Editing a nanobody against an Emticicia LytTR-type domain protein

The target was an HTH LytTR-type domain-containing protein from Emticicia.

Target sequence: MKNLDHTSNCIVTKSDKLKKSQIKLHCSNKFVNVPVDKIVRLEGDCNYTVVHTQNKKYISARTLKHYEGILDDSYFIRVHKSHLVNILYAKGLDIQASSSAIAFDGGKNIEISRRKVKAVIEKFDFYKKS

Starting nanobody, numbered sequentially along the chain: QVQLQESGGGLVQPGSSLRLSCAASGFKFHYHFMHWVRQAPGKGPEWVSSIGALGRGTNYATSVKGRFSISRDNPSKTLYLQMNSLRPEDSAVYYCARDNFGSSSGSSAFRSYRGQGTQVTVSS

Modelled complex:
Amino acid sequence: MKNLDHTSNCIVTKSDKLKKSQIKLHCSNKFVNVPVDKIVRLEGDCNYTVVHTQNKKYISARTLKHYEGILDDSYFIRVHKSHLVNILYAKGLDIQASSSAIAFDGGKNIEISRRKVKAVIEKFDFYKKS
Amino acid sequence: QVQLQESGGGLVQPGSSLRLSCAASGFKFHYHFMHWVRQAPGKGPEWVSSIGALGRGTNYATSVKGRFSISRDNPSKTLYLQMNSLRPEDSAVYYCARDNFGSSSGSSAFRSYRGQGTQVTVSS
Repeated sequence: MKNLDHTSNCIVTKSDKLKKSQIKLHCSNKFVNVPVDKIVRLEGDCNYTVVHTQNKKYISARTLKHYEGILDDSYFIRVHKSHLVNILYAKGLDIQASSSAIAFDGGKNIEISRRKVKAVIEKFDFYKKS
Repeated sequence: QVQLQESGGGLVQPGSSLRLSCAASGFKFHYHFMHWVRQAPGKGPEWVSSIGALGRGTNYATSVKGRFSISRDNPSKTLYLQMNSLRPEDSAVYYCARDNFGSSSGSSAFRSYRGQGTQVTVSS
């Protein structure tokens, strides 16, 4: 898809739901259409969101809360103040009394906030299909 | 206690296909990243493939990419390896292994929890 070079912010439109869940990101003076099913996780910075896909990272000028409100929450879950994850790409889930984590490719372990642990477990158990 | 039991190996000709299975018990199977690892006689263990807890995020060693396909069925707690276009150099004992969570290397999975293995022999 050809991206336009302009100053518009990366946004998710209603057409993403109609077009098999793509979102549009404004990344360094251009739009990038990213299929939702390629998004592995999103990581919040104070002013930016790093969108990790299977292939590459994108940096967007929107907050993590913005994306949490737009992305289909069937597979996406906020596990931490700085992390919104697509559970389908999880390597594994480590649930312990003192702390819990969800692992992604490259050995990255992301802490799950204590109040989020139950919701993460429920989502994993619901989506245990092969 | 963690148990893994591999099956489906055998003696086949080059170019043949085999499907390996691994039955898992004693742990929450769908919480764990799983691997296939193989070891030929006189050689060290070689990581073959991995698959994420919910069946996504597959990876393959360069030597098998395009010929092998990993999959899992979480309700039946079973891991699979479909092996196509088999070559003599694929001959080995094949093990399924549960990742020790957070491992960044396939070789560490081999030293964690694994089964007894199933022999695959490819020769004319």

All structures and binding effects were predicted rather than measured, so experiments might show something different.

The first variant, Y31F+F101S, was predicted to bind far more weakly than the starting design. Binder Y31, in CDR1, had made a backbone-to-backbone hydrogen bond with target L93 and rested against target L93 and F124. Binder F101, in CDR3, had covered a patch formed by target G92, L93, D94, A101, I102, A103 and N109. The variant could not be placed reliably on the target. Replacing a phenyl ring with a small polar serine was chemically more drastic than removing the tyrosine hydroxyl, but the paired edits could not be judged separately. The starting sequence remained the working design.

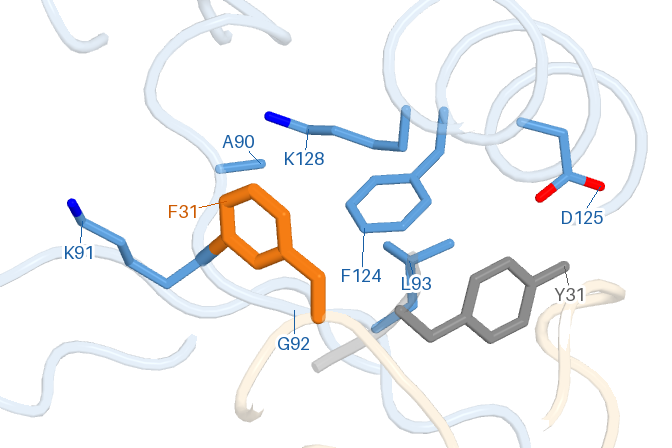
Binder edit Y31F near target L93 and F124, with the old side chain in gray, the new one in orange and target residues in blue. Dashes in these pictures mark polar contacts in a single prediction; the text counts only contacts that most of the models share.

With F101G alone, the modelled interaction got weaker. Glycine removed the whole ring that had lain across the target patch around L93 and A103, and no dependable binding arrangement emerged. The loss of buried surface, perhaps together with a more flexible CDR3, was the likely cause. The edit was dropped.

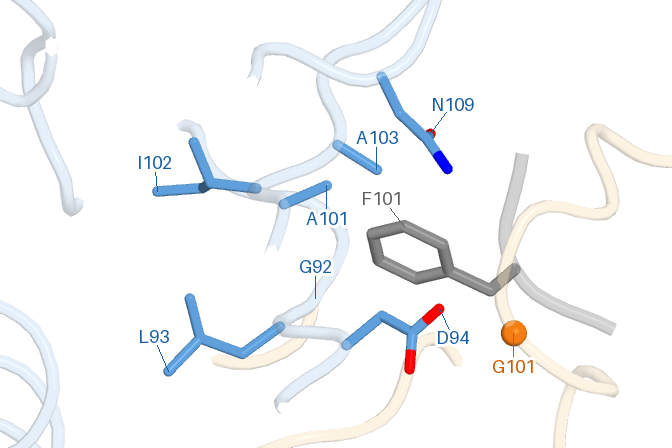
Binder edit F101G beside target G92, L93, D94, A103 and N109.

G52T, in CDR2, was predicted to weaken binding sharply. Binder G52 had only grazed target A90 and K91, and the threonine variant had no trustworthy placement from which to read new contacts. Threonine branches close to the backbone, so it may have lacked room among the binder side chains that surrounded it in this design. The working design was unchanged.

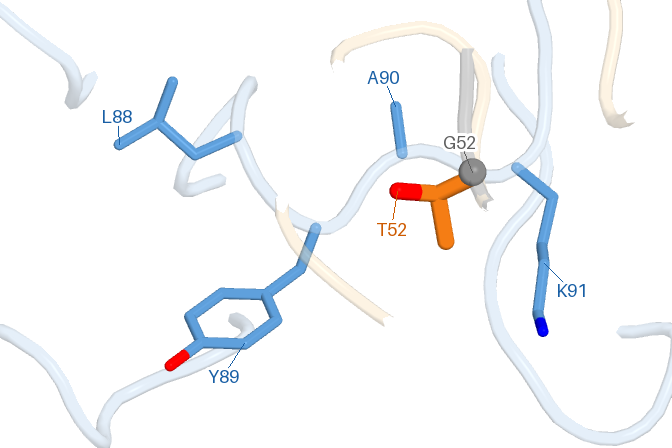
Binder edit G52T, laid onto the earlier design's pose, near target L88, Y89, A90 and K91.

The combination F33L+G52L+F101M+S103D made the modelled interaction much weaker. Binder F33 had leaned on target K91 and shared a backbone hydrogen bond with it, while binder S103 had made no lasting contact. The variant swapped the rings at binder positions 33 and 101 for nonaromatic chains, added bulk at 52 and put a negative charge in CDR3. Its position on the target was uncertain, and no single edit could be blamed. None was kept.

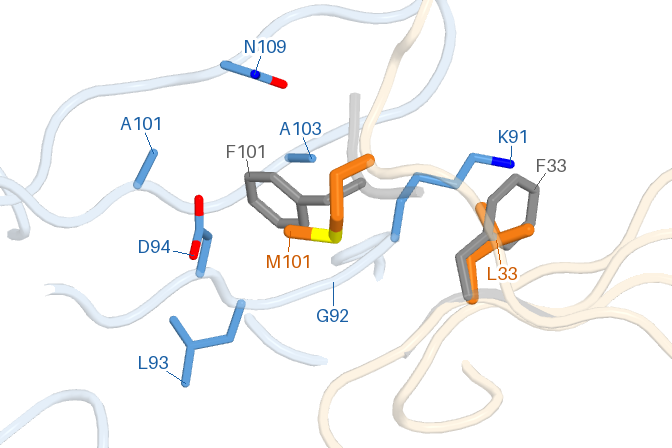
Binder edits F101M and F33L, superimposed on the earlier design's pose, with target K91, L93, D94 and A103.

For H30V+L54F, predicted binding fell steeply. Binder H30 had hydrogen-bonded to target D125 and lain against it and target K128, while binder L54 had nestled among target I87, F124 and Y127. Valine cannot make a side-chain hydrogen bond, and phenylalanine is larger and flatter than leucine. Either change could have mattered, but there was no reliable complex to inspect. The pair was discarded.

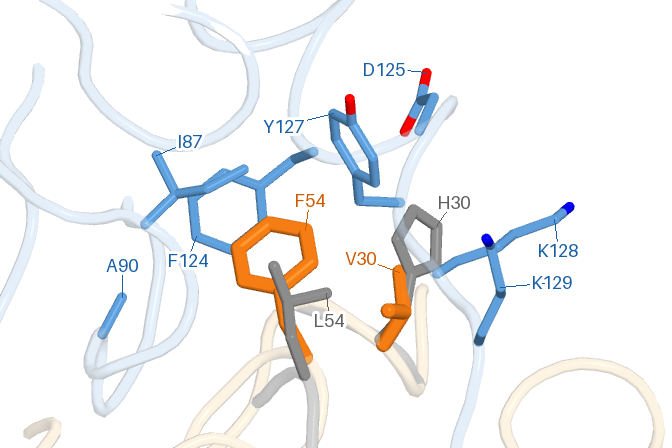
Binder edits L54F and H30V, laid onto the earlier design's pose, with target I87, F124, D125, Y127 and K128.

Next came F33A+F101G+S104D+S108E, for which the modelled interaction got far weaker. It removed the binder rings that had met target K91 and the patch around target L93, and placed acids at two CDR3 positions that had no steady partner. No convincing bound structure resulted. F101G had been unfavorable alone and probably contributed, although the shares of the other edits were unknown. The variant was set aside.

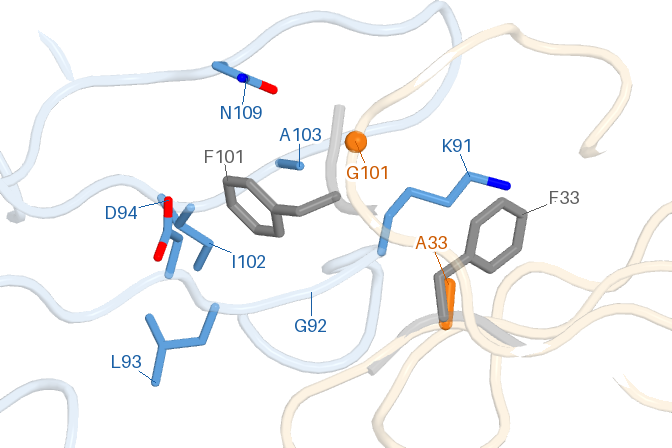
Binder edits F101G and F33A, overlaid on the earlier design's pose, near target K91, G92, L93 and A103.

H30L+F101N was predicted to weaken binding greatly. Leucine could not reproduce the histidine's hydrogen bond to target D125, and asparagine offered a small polar amide where a phenyl ring had covered the target surface. Both losses were plausible causes, though the variant's placement was too uncertain to confirm either. The starting sequence was still the working design.

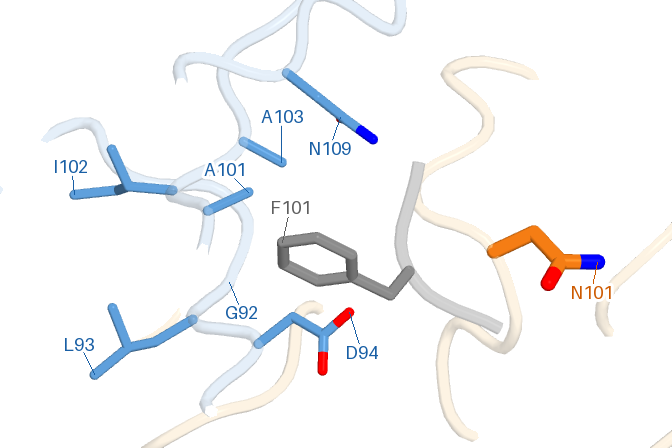
Binder edit F101N, laid onto the earlier design's pose, beside target G92, L93, D94 and A103.

With F33A+R56F, the modelled interaction got stronger. Binder A33 kept both the backbone hydrogen bond and the contact with target K91, so neither required a ring. In CDR2, binder F56 lay against target L88 as the arginine had, and a nonpolar ring plausibly suited that leucine better than a charged chain. The gain came despite the loss of a hydrogen bond from binder framework residue N74 to the backbone of target K128. Neither edit was tested alone, and both entered the working design.

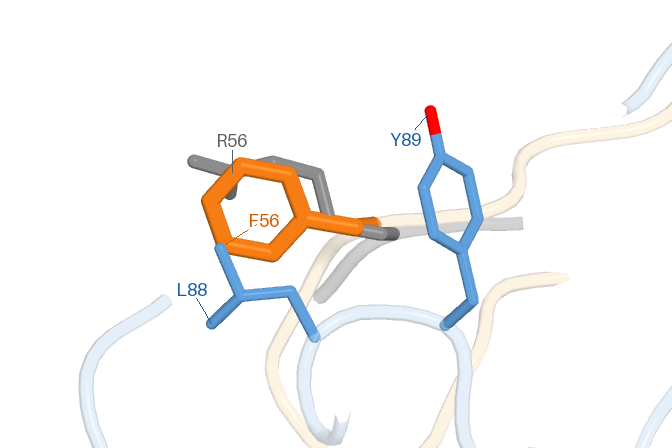
Binder edit R56F next to target L88 and Y89.

G52T, now made on the design carrying F33A+R56F, was predicted to strengthen binding. The glycine had only brushed target A90, whereas the threonine settled against target Y89 as the binder shifted. The same edit had been strongly unfavorable in the starting design, so its effect depended on the surrounding sequence. The smaller binder A33 may have made room for it, or binder F56 may have changed how CDR2 sat. T52 was carried forward.

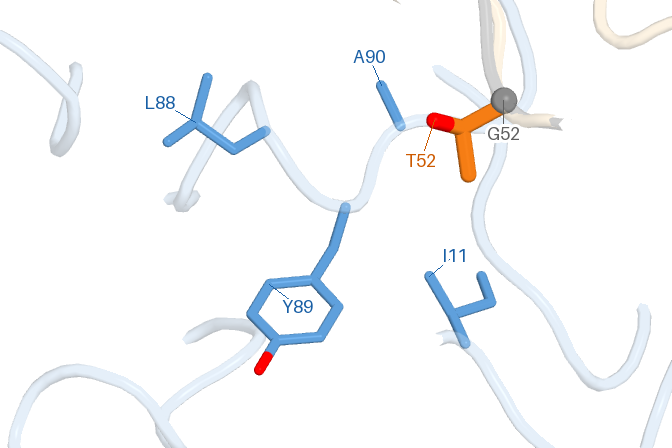
Binder edit G52T, with the old binder laid onto the new pose, near target I11, L88, Y89 and A90.

After F56K, the modelled interaction was much weaker. The binder's ring had rested on target L88, and with lysine there the complex was no longer well defined. This suggested that the site preferred a nonpolar surface to a flexible, positively charged chain, in line with the earlier variant that replaced arginine. The working design kept F56.

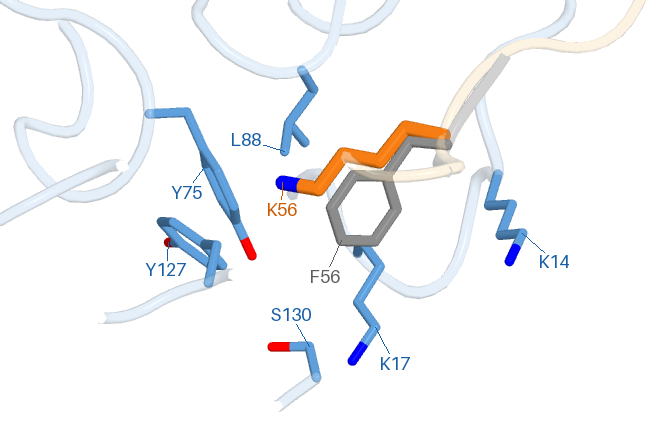
Binder edit F56K, laid onto the earlier design's pose, with target K14, K17, L88, Y127 and S130.

F101Y brought a large drop in predicted binding. Tyrosine touched target G92, L93, D94 and A103 just as phenylalanine had, and added a hydrogen bond to the backbone of target L93, while the binder moved somewhat. These contacts did not explain the drop. Accommodating the hydroxyl may have cost more, in lost hydration or altered fit, than the new bond returned. The edit was not kept.

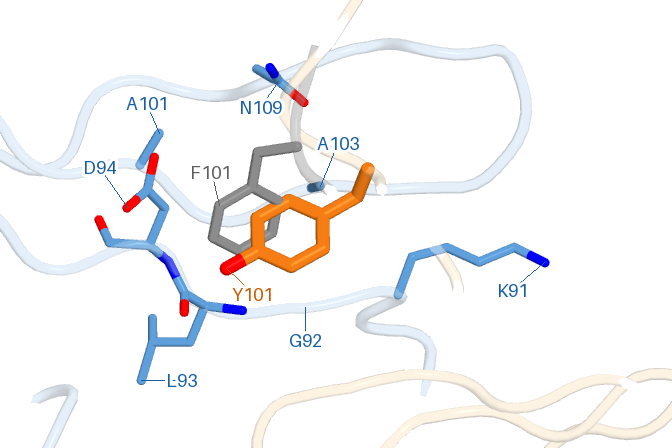
Binder edit F101Y among target G92, L93, D94 and A103.

The variant G57R+S104D+A109L+R111A strengthened the modelled interaction. Binder G57 had lacked a steady partner, but R57 lay along target Y89 and formed a salt bridge with target D105. Binder S104 had scarcely reached target K91, whereas D104 made a salt bridge with it. Binder positions 109 and 111 had no lasting target contact before or after. The binder also shifted, and its Y31 traded contact with target F124 for target I95. The new charge pairs were the most apparent explanation, although no edit was isolated. All four joined the working design.

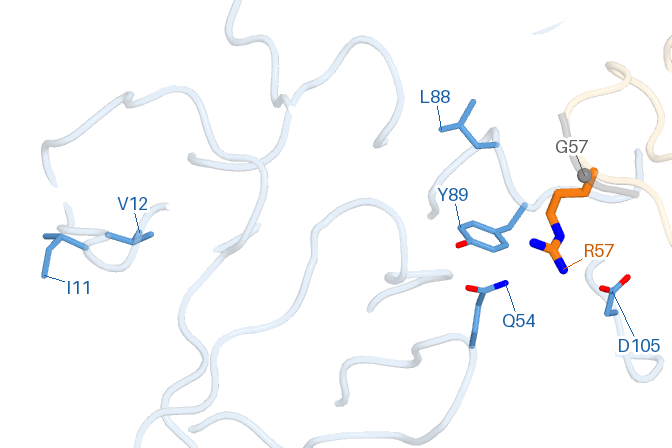
Binder edit G57R near target L88, Y89 and D105.

H30F+L54F was predicted to weaken binding. Binder F30 touched target F124, D125 and K128 but lacked the histidine's hydrogen bond to D125. Binder F54 met target I87, F124 and Y127, as leucine had. With the accompanying shift, binder Y31 moved from target I95 back to F124, and binder F56 exchanged target Y127 for Y89. The missing hydrogen bond or the extra bulk at 54 could have been responsible, and both edits were dropped.

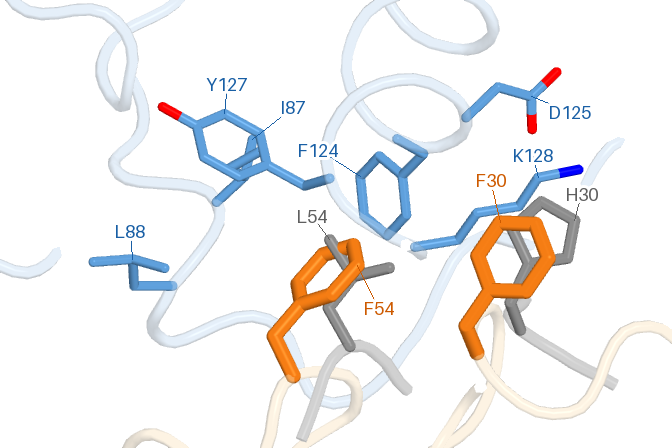
Binder edits L54F and H30F with target I87, F124, D125, Y127 and K128.

With H32Y+F101G, the modelled interaction became far weaker. Binder H32 had only skimmed target K91 and L93, while binder F101 had sat against target L93, D94 and A103, its backbone hydrogen-bonded to target N109. The variant docked differently, with its Y32 against target I95 and its G101 only loosely near target I95, Q96, A97, S100 and V117. Losing the ring probably unseated CDR3, though a contribution from H32Y could not be excluded. The working design stayed as it was.

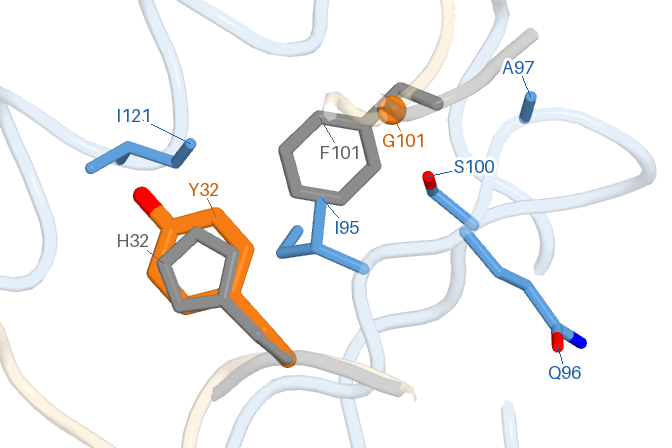
Binder edits F101G and H32Y, with the old binder laid onto the new pose, near target I95, Q96, A97 and S100.

L54Q lowered predicted binding. Glutamine still reached target F124 and Y127 but lost the leucine's contact with target I87. A polar amide was presumably a poorer match for this largely hydrophobic cluster, and the binder kept L54.

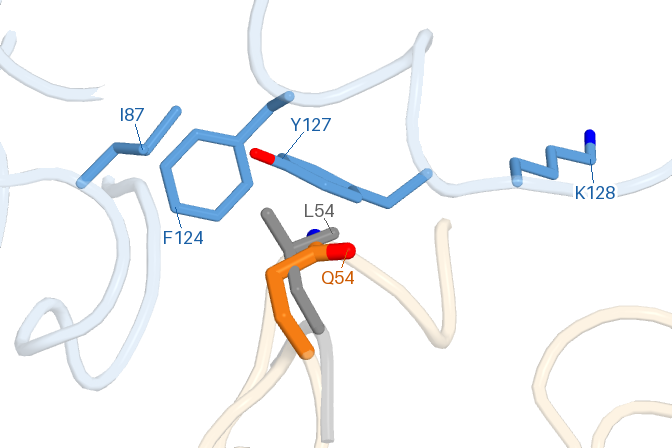
Binder edit L54Q beside target I87, F124, Y127 and K128.

D99L left the modelled interaction about the same. Binder D99 had formed a salt bridge with target K91, and leucine made no consistent contact in its place. As the binder shifted, its H30 and Y31 gained contact with target F124, and its T52 gained a hydrogen bond to the backbone of target L88. These gains may have offset the loss, or binder D104 may have been a sufficient partner for the lysine. The edit was not adopted.

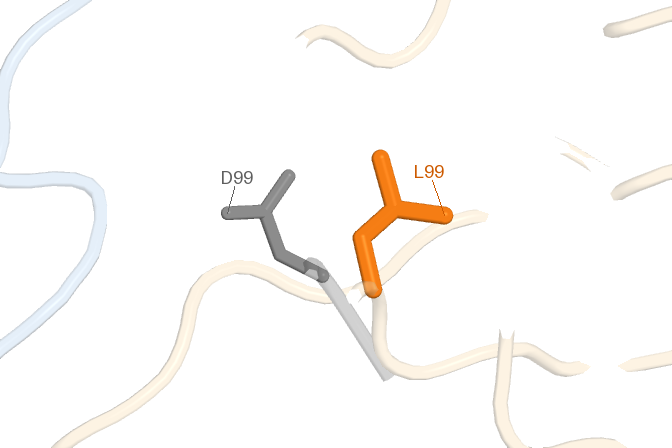
Binder edit D99L, with the old binder laid onto the new pose and no target residue close enough to be drawn.

The best design overall carried F33A+G52T+R56F+G57R+S104D+A109L+R111A. It was predicted to bind far more strongly than the starting nanobody, and its interface was modelled with confidence.

Final sequence: QVQLQESGGGLVQPGSSLRLSCAASGFKFHYHAMHWVRQAPGKGPEWVSSITALGFRTNYATSVKGRFSISRDNPSKTLYLQMNSLRPEDSAVYYCARDNFGSDSGSSLFASYRGQGTQVTVSS

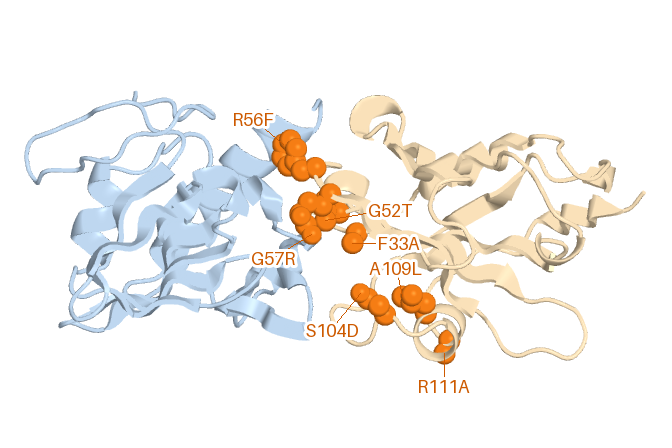
The whole final complex, with the target in pale blue, the binder in pale orange and the side chains that differ from the start as orange spheres.

The predictions favored a binder that paired its backbone with the target's strand and placed nonpolar side chains around that pairing. Binder Y31 bonded to the backbone of target L93, and binder A33 and A53 to that of target K91, with alanine sufficient at 33. The preferred nonpolar residues were leucine at binder 54 against target I87, F124 and Y127, phenylalanine at binder 56 against target L88, Y127 and S130, and phenylalanine at binder 101 over target L93, D94 and A103. Binder T52, which ended up against target A90 and K91, was favored only once F33A+R56F was present.

The favored polar contacts were a hydrogen bond from binder H30 to target D125 and complementary charges, with binder R57 facing target D105 and binder D104 and D99 facing target K91. Of these residues only D99 was edited alone, and it was replaceable with little predicted change. From the framework, binder N74 and P75 met target K128 and K129. The predictions argued against removing the ring at binder 101 or adding a hydroxyl to it, against a polar amide at 54 and against a positive charge at 56. Hydrophobic replacements for binder H30 and a larger ring at 54 also appeared unfavorable, though these were seen only alongside other edits.